The target was the transposon-encoded protein TnpV from Thomasclavelia cocleata.

Target sequence: MINKDNTNNKIQFEKIGDIYYPVFNDMQPSLGFYAKKRKEYLKKYYPHQYVQLLKDKQYKKRLFILNCYCEQLYQKRKEKILKRYTTISKTQLKNISTEIQMNTLNEYVYQTKEVIFDGKDFKISE

Starting binder sequence: GIEEFYELREETKQEKKDTLEWFDSQLAKLAAKGEAAKEEYEALASMRAASEKDYDQDIESIKNFIEELEAAMQ

Predicted complex (target, then binder):
């Protein structure tokens, strides 16, 4: 039974590796942008692998964790680059953001192997 | 076996139903708040539409996989 008063009042975090992530629950309304792109990629290019992953009850949680990692990495990279600018145009900001997003997608999302949390660390599956 | 995938299909359909009912419950709460929550309402409705599409694609993926397994058993 889910206590609705607690789901929206305070975000809980857990540590996975060196990174703090928001706690996953089954009632999350969206897994996030990177999780969506990962699912789209697998459905398009590796549909049999994708169906096998759907059998794993932990897959939804792994997608959520991957998404949160990618979002944090995107923001960290964006902050690092933007510190080098005194002023930035909207066009420059958009171009930088798009490049960082695409790099993050290529590194962690558009991959044939899964990035798996094994209880302690993230590992790329064999 | 193939039975696991029949179960997965039905579980996915049930998850779709439960998820969309959750969205509809939240949308009803936001609608009750009127204009003050209009942006939140529209954002959540968009998420509901995306979730529904995603579930329908998952169900289709499982269906196609099952059909391939059934054909291989013939």
């Amino acid at each position: 039974m889910i206590n609705k008063d607690n789901t929206n009042n305070k975000i809980q975090f857990e540590k996975i590796g060196d990174i703090y992530y928001p706690v996953f629950n089954d009632m999350q309304p969206s897994l996030g942008f990177y999780a969506k792109k990962r699912k789209e990629y697998l459905k398009k290019y590796y549909p049999h692998q994708y169906v096998q992953l759907l059998k794993d009850k932990q897959y939804k949680k792994r997608l959520f964790i991957l998404n949160c990692y990618c979002e944090q990495l995107y923001q960290k990279r964006k902050e690092k680059i933007l510190k080098r600018y005194t002023t930035i145009s909207k066009t420059q900001l958009k171009n930088i953001s798009t490049e960082i997003q695409m790099n993050t997608l290529n590194e962690y999302v558009y991959q044939t192997k899964e990035v798996i949390f094994d209880g302690k660390d993230f590992k790329i599956s064999e | 076996g193939i039975e696991e995938f029949y179960e997965l299909r039905e579980e996915t359909k049930q998850e779709k139903k439960d998820t969309l009912e959750w969205f509809d419950s939240q949308l009803a709460k936001l609608a009750a708040k009127g204009e003050a929550a209009k942006e939140e309402y529209e954002a959540l409705a968009s998420m509901r539409a995306a979730s529904e599409k995603d579930y329908d694609q998952d169900i289709e993926s499982i269906k196609n996989f099952i059909e391939e397994l059934e054909a291989a058993m013939q």

All structures and outcomes described here were computed, and no affinity was measured.

## Trial 1: Y55W, D58S and I62L

With Y55W, D58S and I62L in place, predicted binding fell sharply, and no reliable complex emerged. In the parent, the starting design, D58 on the binder's second helix formed salt bridges with target K39 and K43, hydrogen-bonded to target Y50 and lay against Y50 and L54. Binder I62 also touched target L54, while binder Y55 only grazed target K60. Losing the well-connected carboxylate was a plausible cause, although it was not tested alone.

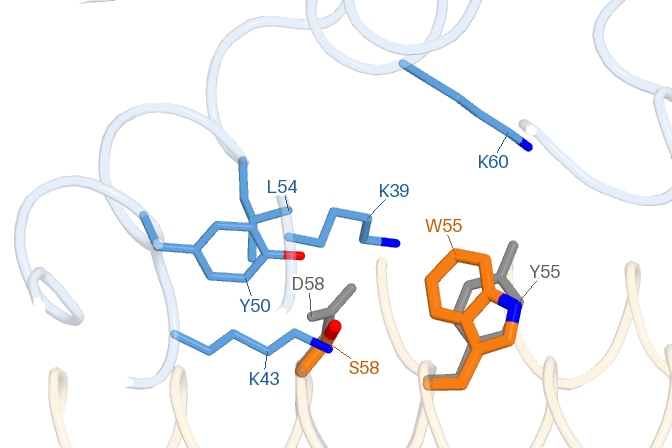
D58S and Y55W laid onto the parent's pose, with old side chains in gray, new ones in orange and target K39, K43, Y50, L54 and K60 in blue. Dashes in these pictures mark polar contacts in a single prediction; a bond that most other predictions lack is treated as absent in the text.

## Trial 2: D54E

The D54E variant showed reduced predicted binding to the target. Binder D54 had bridged target K39 and K43, whereas glutamate retained only K39, and new packing between binder T19 and target M27 did not compensate. Since the charge was unchanged, the extra methylene probably placed the carboxylate poorly for engaging both lysines.

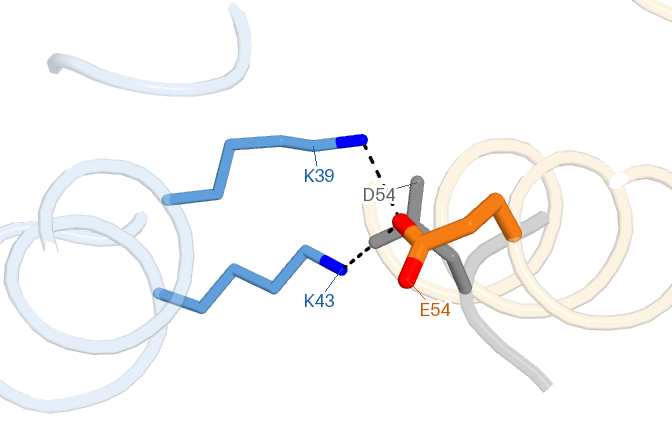
D54E with target K39 and K43.

## Trial 3: L44S and D54N

The computed verdict on L44S with D54N was a large loss in affinity, with no dependable pose. Binder L44 had made no persistent target contact, so suspicion fell on asparagine, which resembles aspartate in shape but cannot form its salt bridges to target K39 and K43. Serine could also have weakened the binder's second helix.

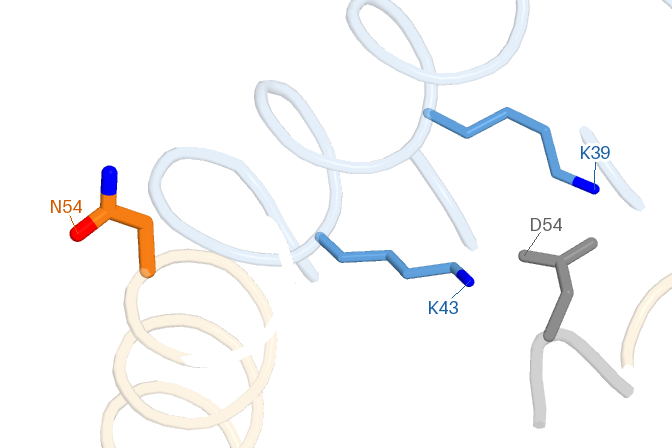
D54N laid onto the parent's pose, with target K39 and K43.

## Trial 4: M47E and Q57E

Engineered into the parent, M47E and Q57E tightened predicted binding. At binder position 57, a hydrogen bond to target K43 became a salt bridge. Binder M47 had brushed target P29 and S30, and its replacement brushed only S30. Added negative charge probably suited this lysine-rich surface, though the two contributions were not separated. This variant became the parent.

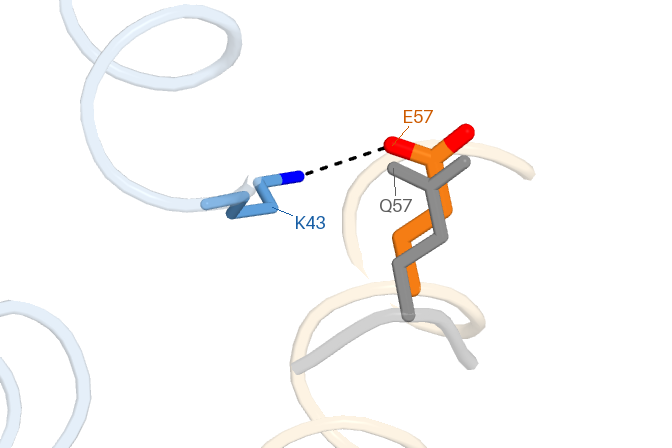
Q57E with target K43.

## Trial 5: F5Y, L8K and Q26R

When F5Y, L8K and Q26R were modeled, the complex was strongly destabilized. On the binder's first helix, F5 had rested against target V51, Q52 and K55, and tyrosine lost the Q52 contact. Replacing binder L8 with lysine preserved packing on target L54 and added a hydrogen bond to its backbone, but gave up packing on K55. Binder position 26 made no lasting contact in either form. Adding positive charge opposite a basic surface may have been costly.

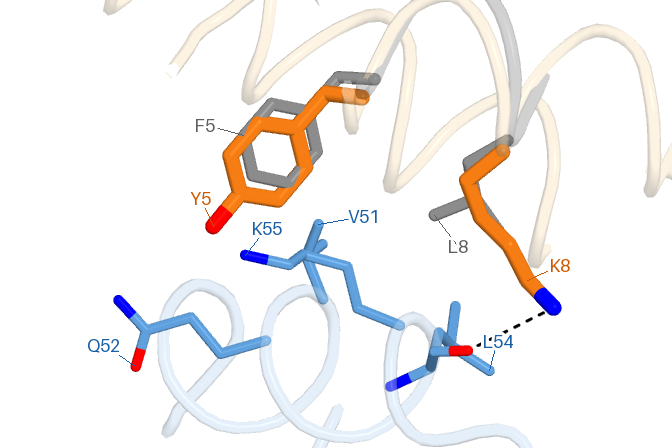
F5Y and L8K with target V51, Q52, L54 and K55.

## Trial 6: F5A and E68Q

With F5A and E68Q in place, predicted binding dropped steeply, and the binder could not be placed with confidence. Alanine removed the ring that had covered target V51, Q52 and K55, while glutamine neutralized binder E68, the hydrogen-bonding partner of target H48. Because glutamine can still form hydrogen bonds, the missing ring seemed the likelier cause.

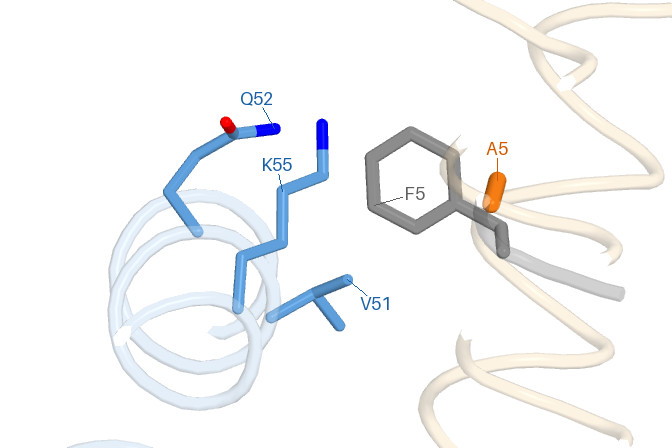
F5A with target V51, Q52 and K55.

## Trial 7: E15M, S51F and D54S

The variant carrying E15M, S51F and D54S showed greatly reduced predicted binding and no trustworthy pose. It removed the carboxylates that had paired binder E15 with target K60 and binder D54 with target K39 and K43. It also put a bulky ring where binder S51 had lightly touched target P29. Lost charge pairing, crowding or both could have been responsible.

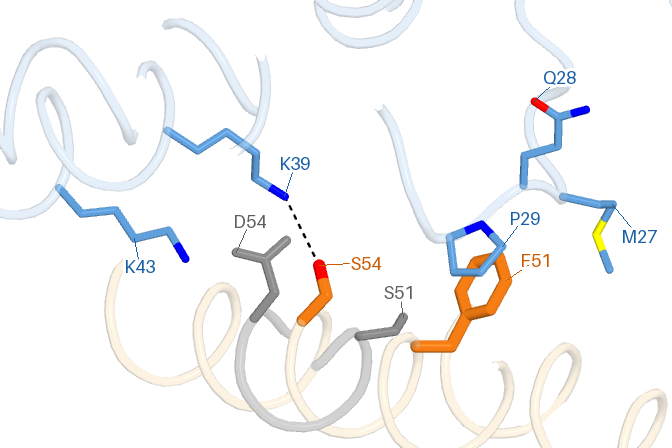
S51F and D54S with target M27, Q28, P29, K39 and K43.

## Trial 8: F5Y, E47L and S61E

For F5Y, E47L and S61E, the prediction was a loss in affinity. Binder Y5 gained a hydrogen bond to target K55 but lost the packing on Q52, and binder E4 no longer packed against K55. Binder L47 merely skimmed target S30, as glutamate had, and binder E61 added a faint contact with target P47 to those serine had made with K43 and V51. Binder Y55 gained a hydrogen bond to target K60. These mixed changes did not identify a cause.

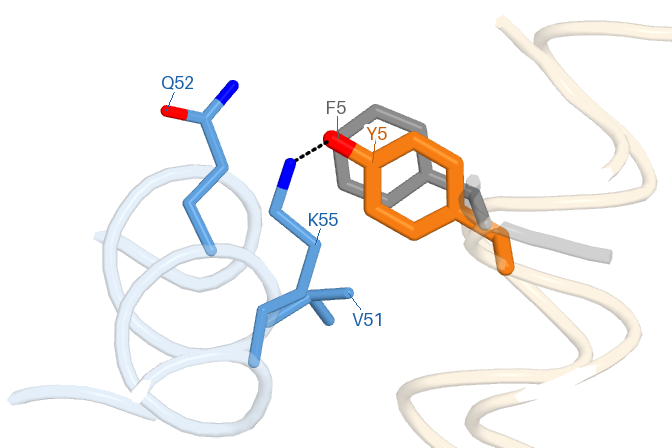
F5Y with target V51, Q52 and K55.

## Trial 9: F23L and I62L

Introduced into the parent, F23L and I62L greatly loosened predicted binding, leaving the pose uncertain. Binder F23 had lain against P29 in a target loop, and binder I62 against target L54. Both replacements remained hydrophobic, suggesting that shape mattered at one or both sites: leucine lacks the flat face that phenylalanine offers proline, and it branches differently from isoleucine.

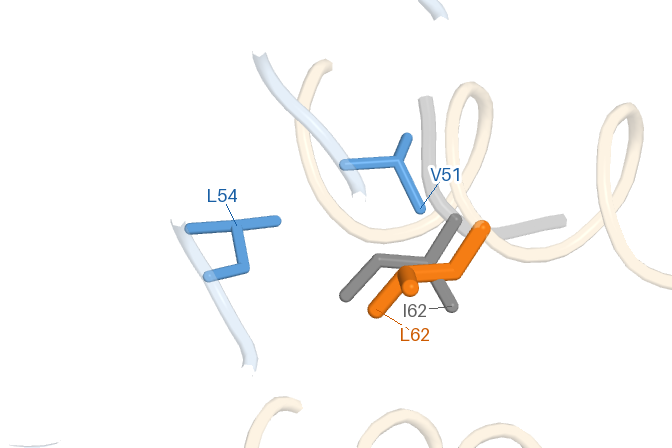
I62L with target V51 and L54.

## Trial 10: F65Y

When F65Y was modeled, the stability of the complex was essentially unaffected. Tyrosine kept the binder's packing on target H48 and V51 and added a hydrogen bond to target Q52, while binder Y55 formed one to target K60. The new bonds may have done little more than replace bonds to water. The parent was retained.

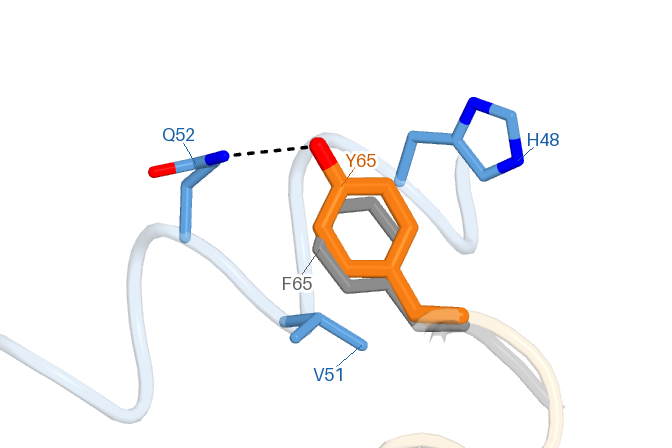
F65Y with target H48, V51 and Q52.

## Trial 11: F5Q, F23I and E47R

With F5Q, F23I and E47R in place, predicted binding fell markedly, and no convincing complex formed. The binder lost the aromatic rings that had met target V51, Q52 and K55 from position 5 and target P29 from position 23. Its charge was also reversed at position 47, near target S30. Any of these changes could have contributed.

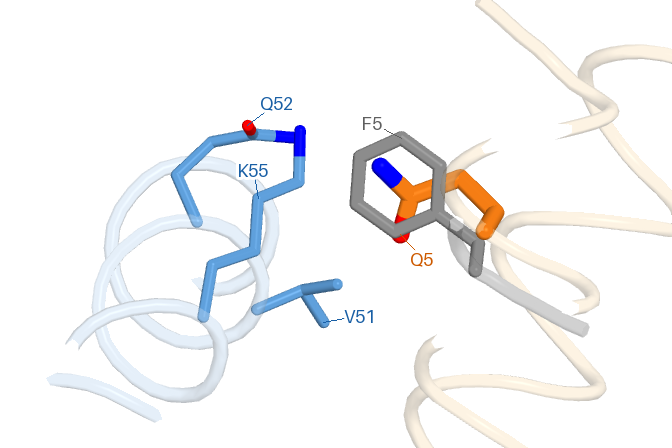
F5Q with target V51, Q52 and K55.

## Trial 12: F5Y, A50D and S61T

The variant combining F5Y, A50D and S61T showed improved predicted binding. Binder Y5 kept the packing on target V51, Q52 and K55 and hydrogen-bonded to the latter two. Binder D50 turned alanine's marginal contact with target K36 into a salt bridge, and binder T61 settled against target P47, where serine had only grazed K43 and V51. Binder D54 also gained a backbone hydrogen bond with target K43.

F5Y had appeared in two variants that fared worse, so its value may have depended on the accompanying mutations, or the gain may have come from the other two. All three were carried forward in the new parent.

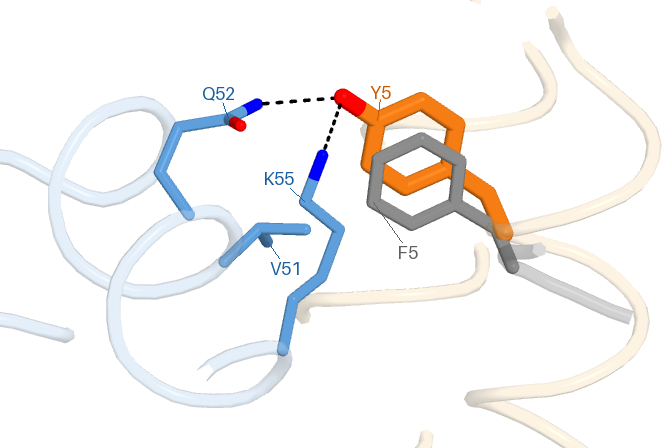
F5Y with target V51, Q52 and K55.

## Trial 13: E11D

The prediction for E11D was no real difference in affinity. The shorter side chain lost the salt bridge from binder E11 to target K57. Binder D50 also lost its bridge to target K36, and binder D54 its backbone bond with target K43. The contacts did not explain the level outcome, but suggested that these interactions were dispensable here. The parent was kept.

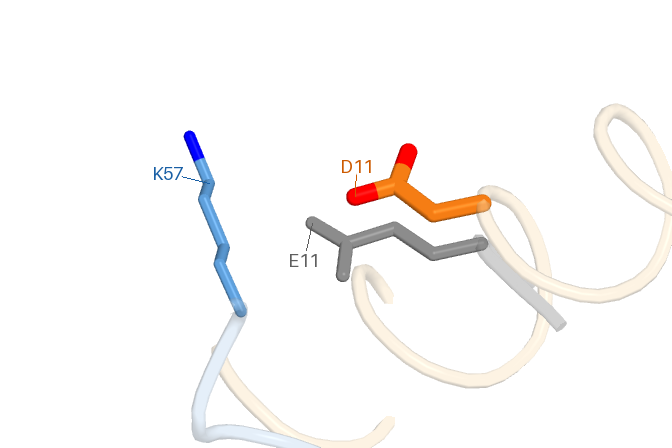
E11D with target K57.

## Trial 14: E4R, L8I and E15F

Built into the parent, E4R, L8I and E15F severely loosened predicted binding, and no pose was well supported. Binder E4 and E15 had formed salt bridges with target K55 and K60, respectively. Arginine could repel the first lysine, and phenylalanine offered no charge to the second. Isoleucine may also have disturbed the fit of binder L8 against target L54 and K55.

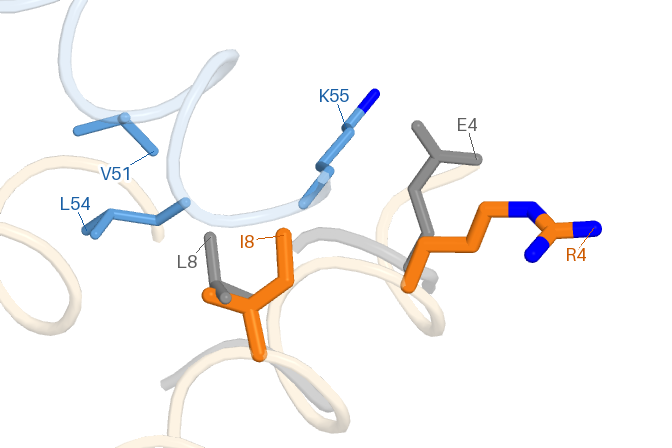
L8I and E4R with target V51, L54 and K55.

## Trial 15: T19H

When T19H was modeled, the complex was stabilized. Binder T19, on the first helix, had lacked a consistent target contact, whereas histidine packed against target M27 and hydrogen-bonded to the backbone of target Q28. Binder W22 gained packing on both residues, and binder L44 on target P29. The larger ring, able both to pack and to hydrogen-bond, apparently helped seat this loop against the binder. The variant became the parent.

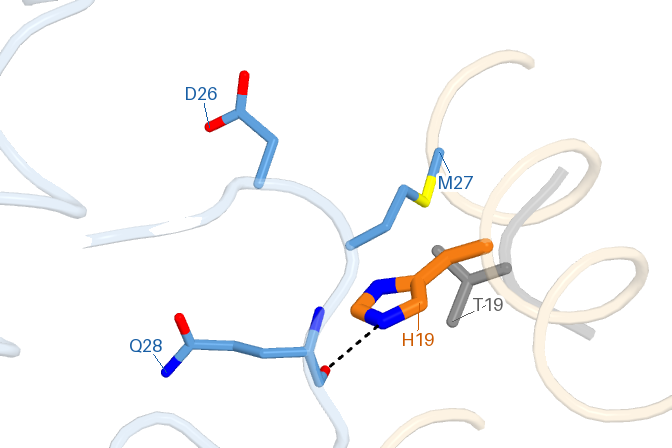
T19H with target D26, M27 and Q28.

## Trial 16: Y5W and L44V

With Y5W and L44V in place, predicted binding fell. Tryptophan preserved the packing on target V51, Q52 and K55 but lost tyrosine's hydrogen bonds to Q52 and K55. Valine, shorter than leucine, no longer held target P29, and binder D54 lost its packing on target K39. Either mutation could have accounted for the decline.

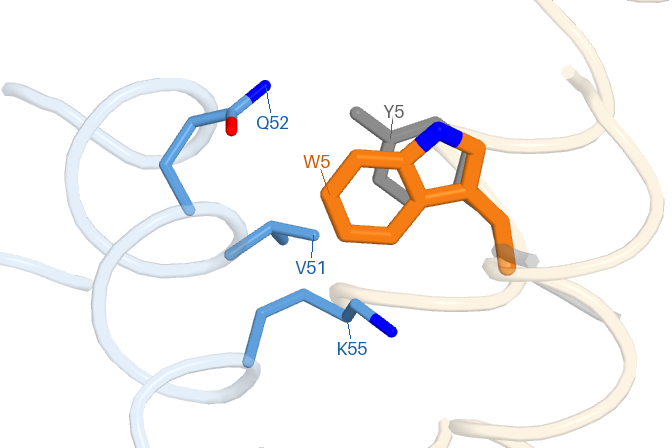
Y5W with target V51, Q52 and K55.

## Trial 17: E40H, E57R and F65M

The variant bearing E40H, E57R and F65M showed much weaker predicted binding. Binder E57 had packed and paired with target K43, whereas arginine only skirted target E40 and K43. Binder M65 kept the contacts with target H48 and V51 and added P47, and binder position 40 remained without a steady partner. Elsewhere, binder Y5 lost packing on target Q52 and its hydrogen bond to K55, and binder E47 lost a salt bridge to target K36. The charge reversal was the most plausible, though unisolated, cause.

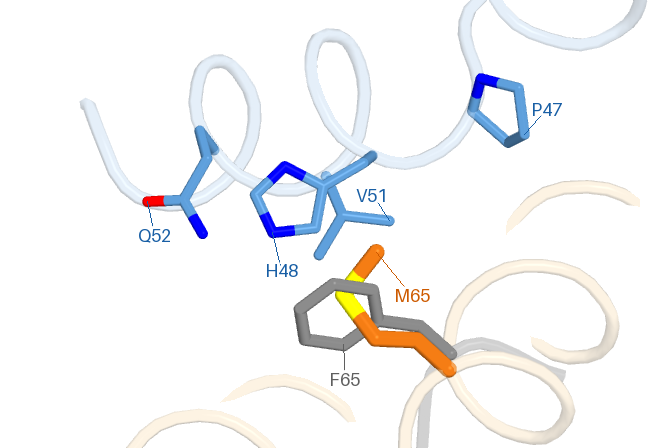
F65M with target P47, H48, V51 and Q52.

## The final design and the target's preferences

The best design came from trial 15 and carried F5Y, T19H, M47E, A50D, Q57E and S61T. It was predicted to bind far better than the starting design, with a confidently modeled interface.

Final binder sequence: GIEEYYELREETKQEKKDHLEWFDSQLAKLAAKGEAAKEEYEALASERADSEKDYDEDIETIKNFIEELEAAMQ

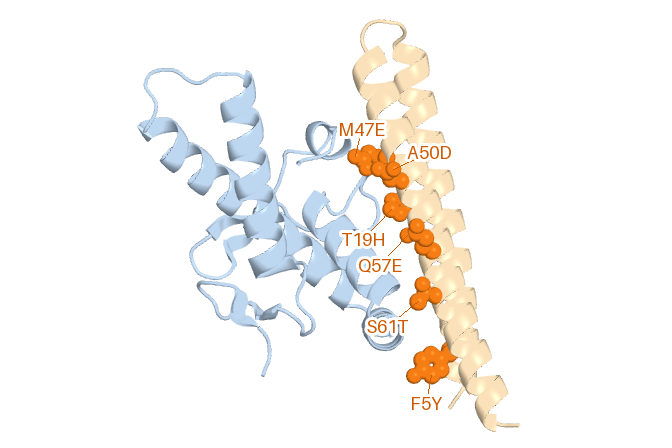
The final complex, with the target in pale blue, the binder in pale orange and side chains differing from the start as orange spheres.

The predictions favored an acidic binder face opposite the target's lysines. Binder D54 and D58 engaged target K39 and K43, with aspartate preferred to glutamate at position 54. Binder E57 added to the pairing with target K43, E47 and D50 met target K36, and E4 and E15 met target K55 and K60. The bridge from binder E11 to target K57 appeared expendable.

The predictions also favored closely fitted packing in two regions. Against the target helix spanning P47 to K55, the binder used Y5, L8, T61, I62 and either phenylalanine or tyrosine at position 65. Against the target loop from M27 to P29, it used H19, W22, F23 and L44, with histidine at 19 the only gain traced to a single mutation.

Although most of the evidence came from combined mutations, the predictions argued against neutralizing or reversing the central acidic residues, adding positive charge near the target's lysines, removing the aromatic rings at binder positions 5 and 23, or treating leucine, isoleucine and valine as interchangeable.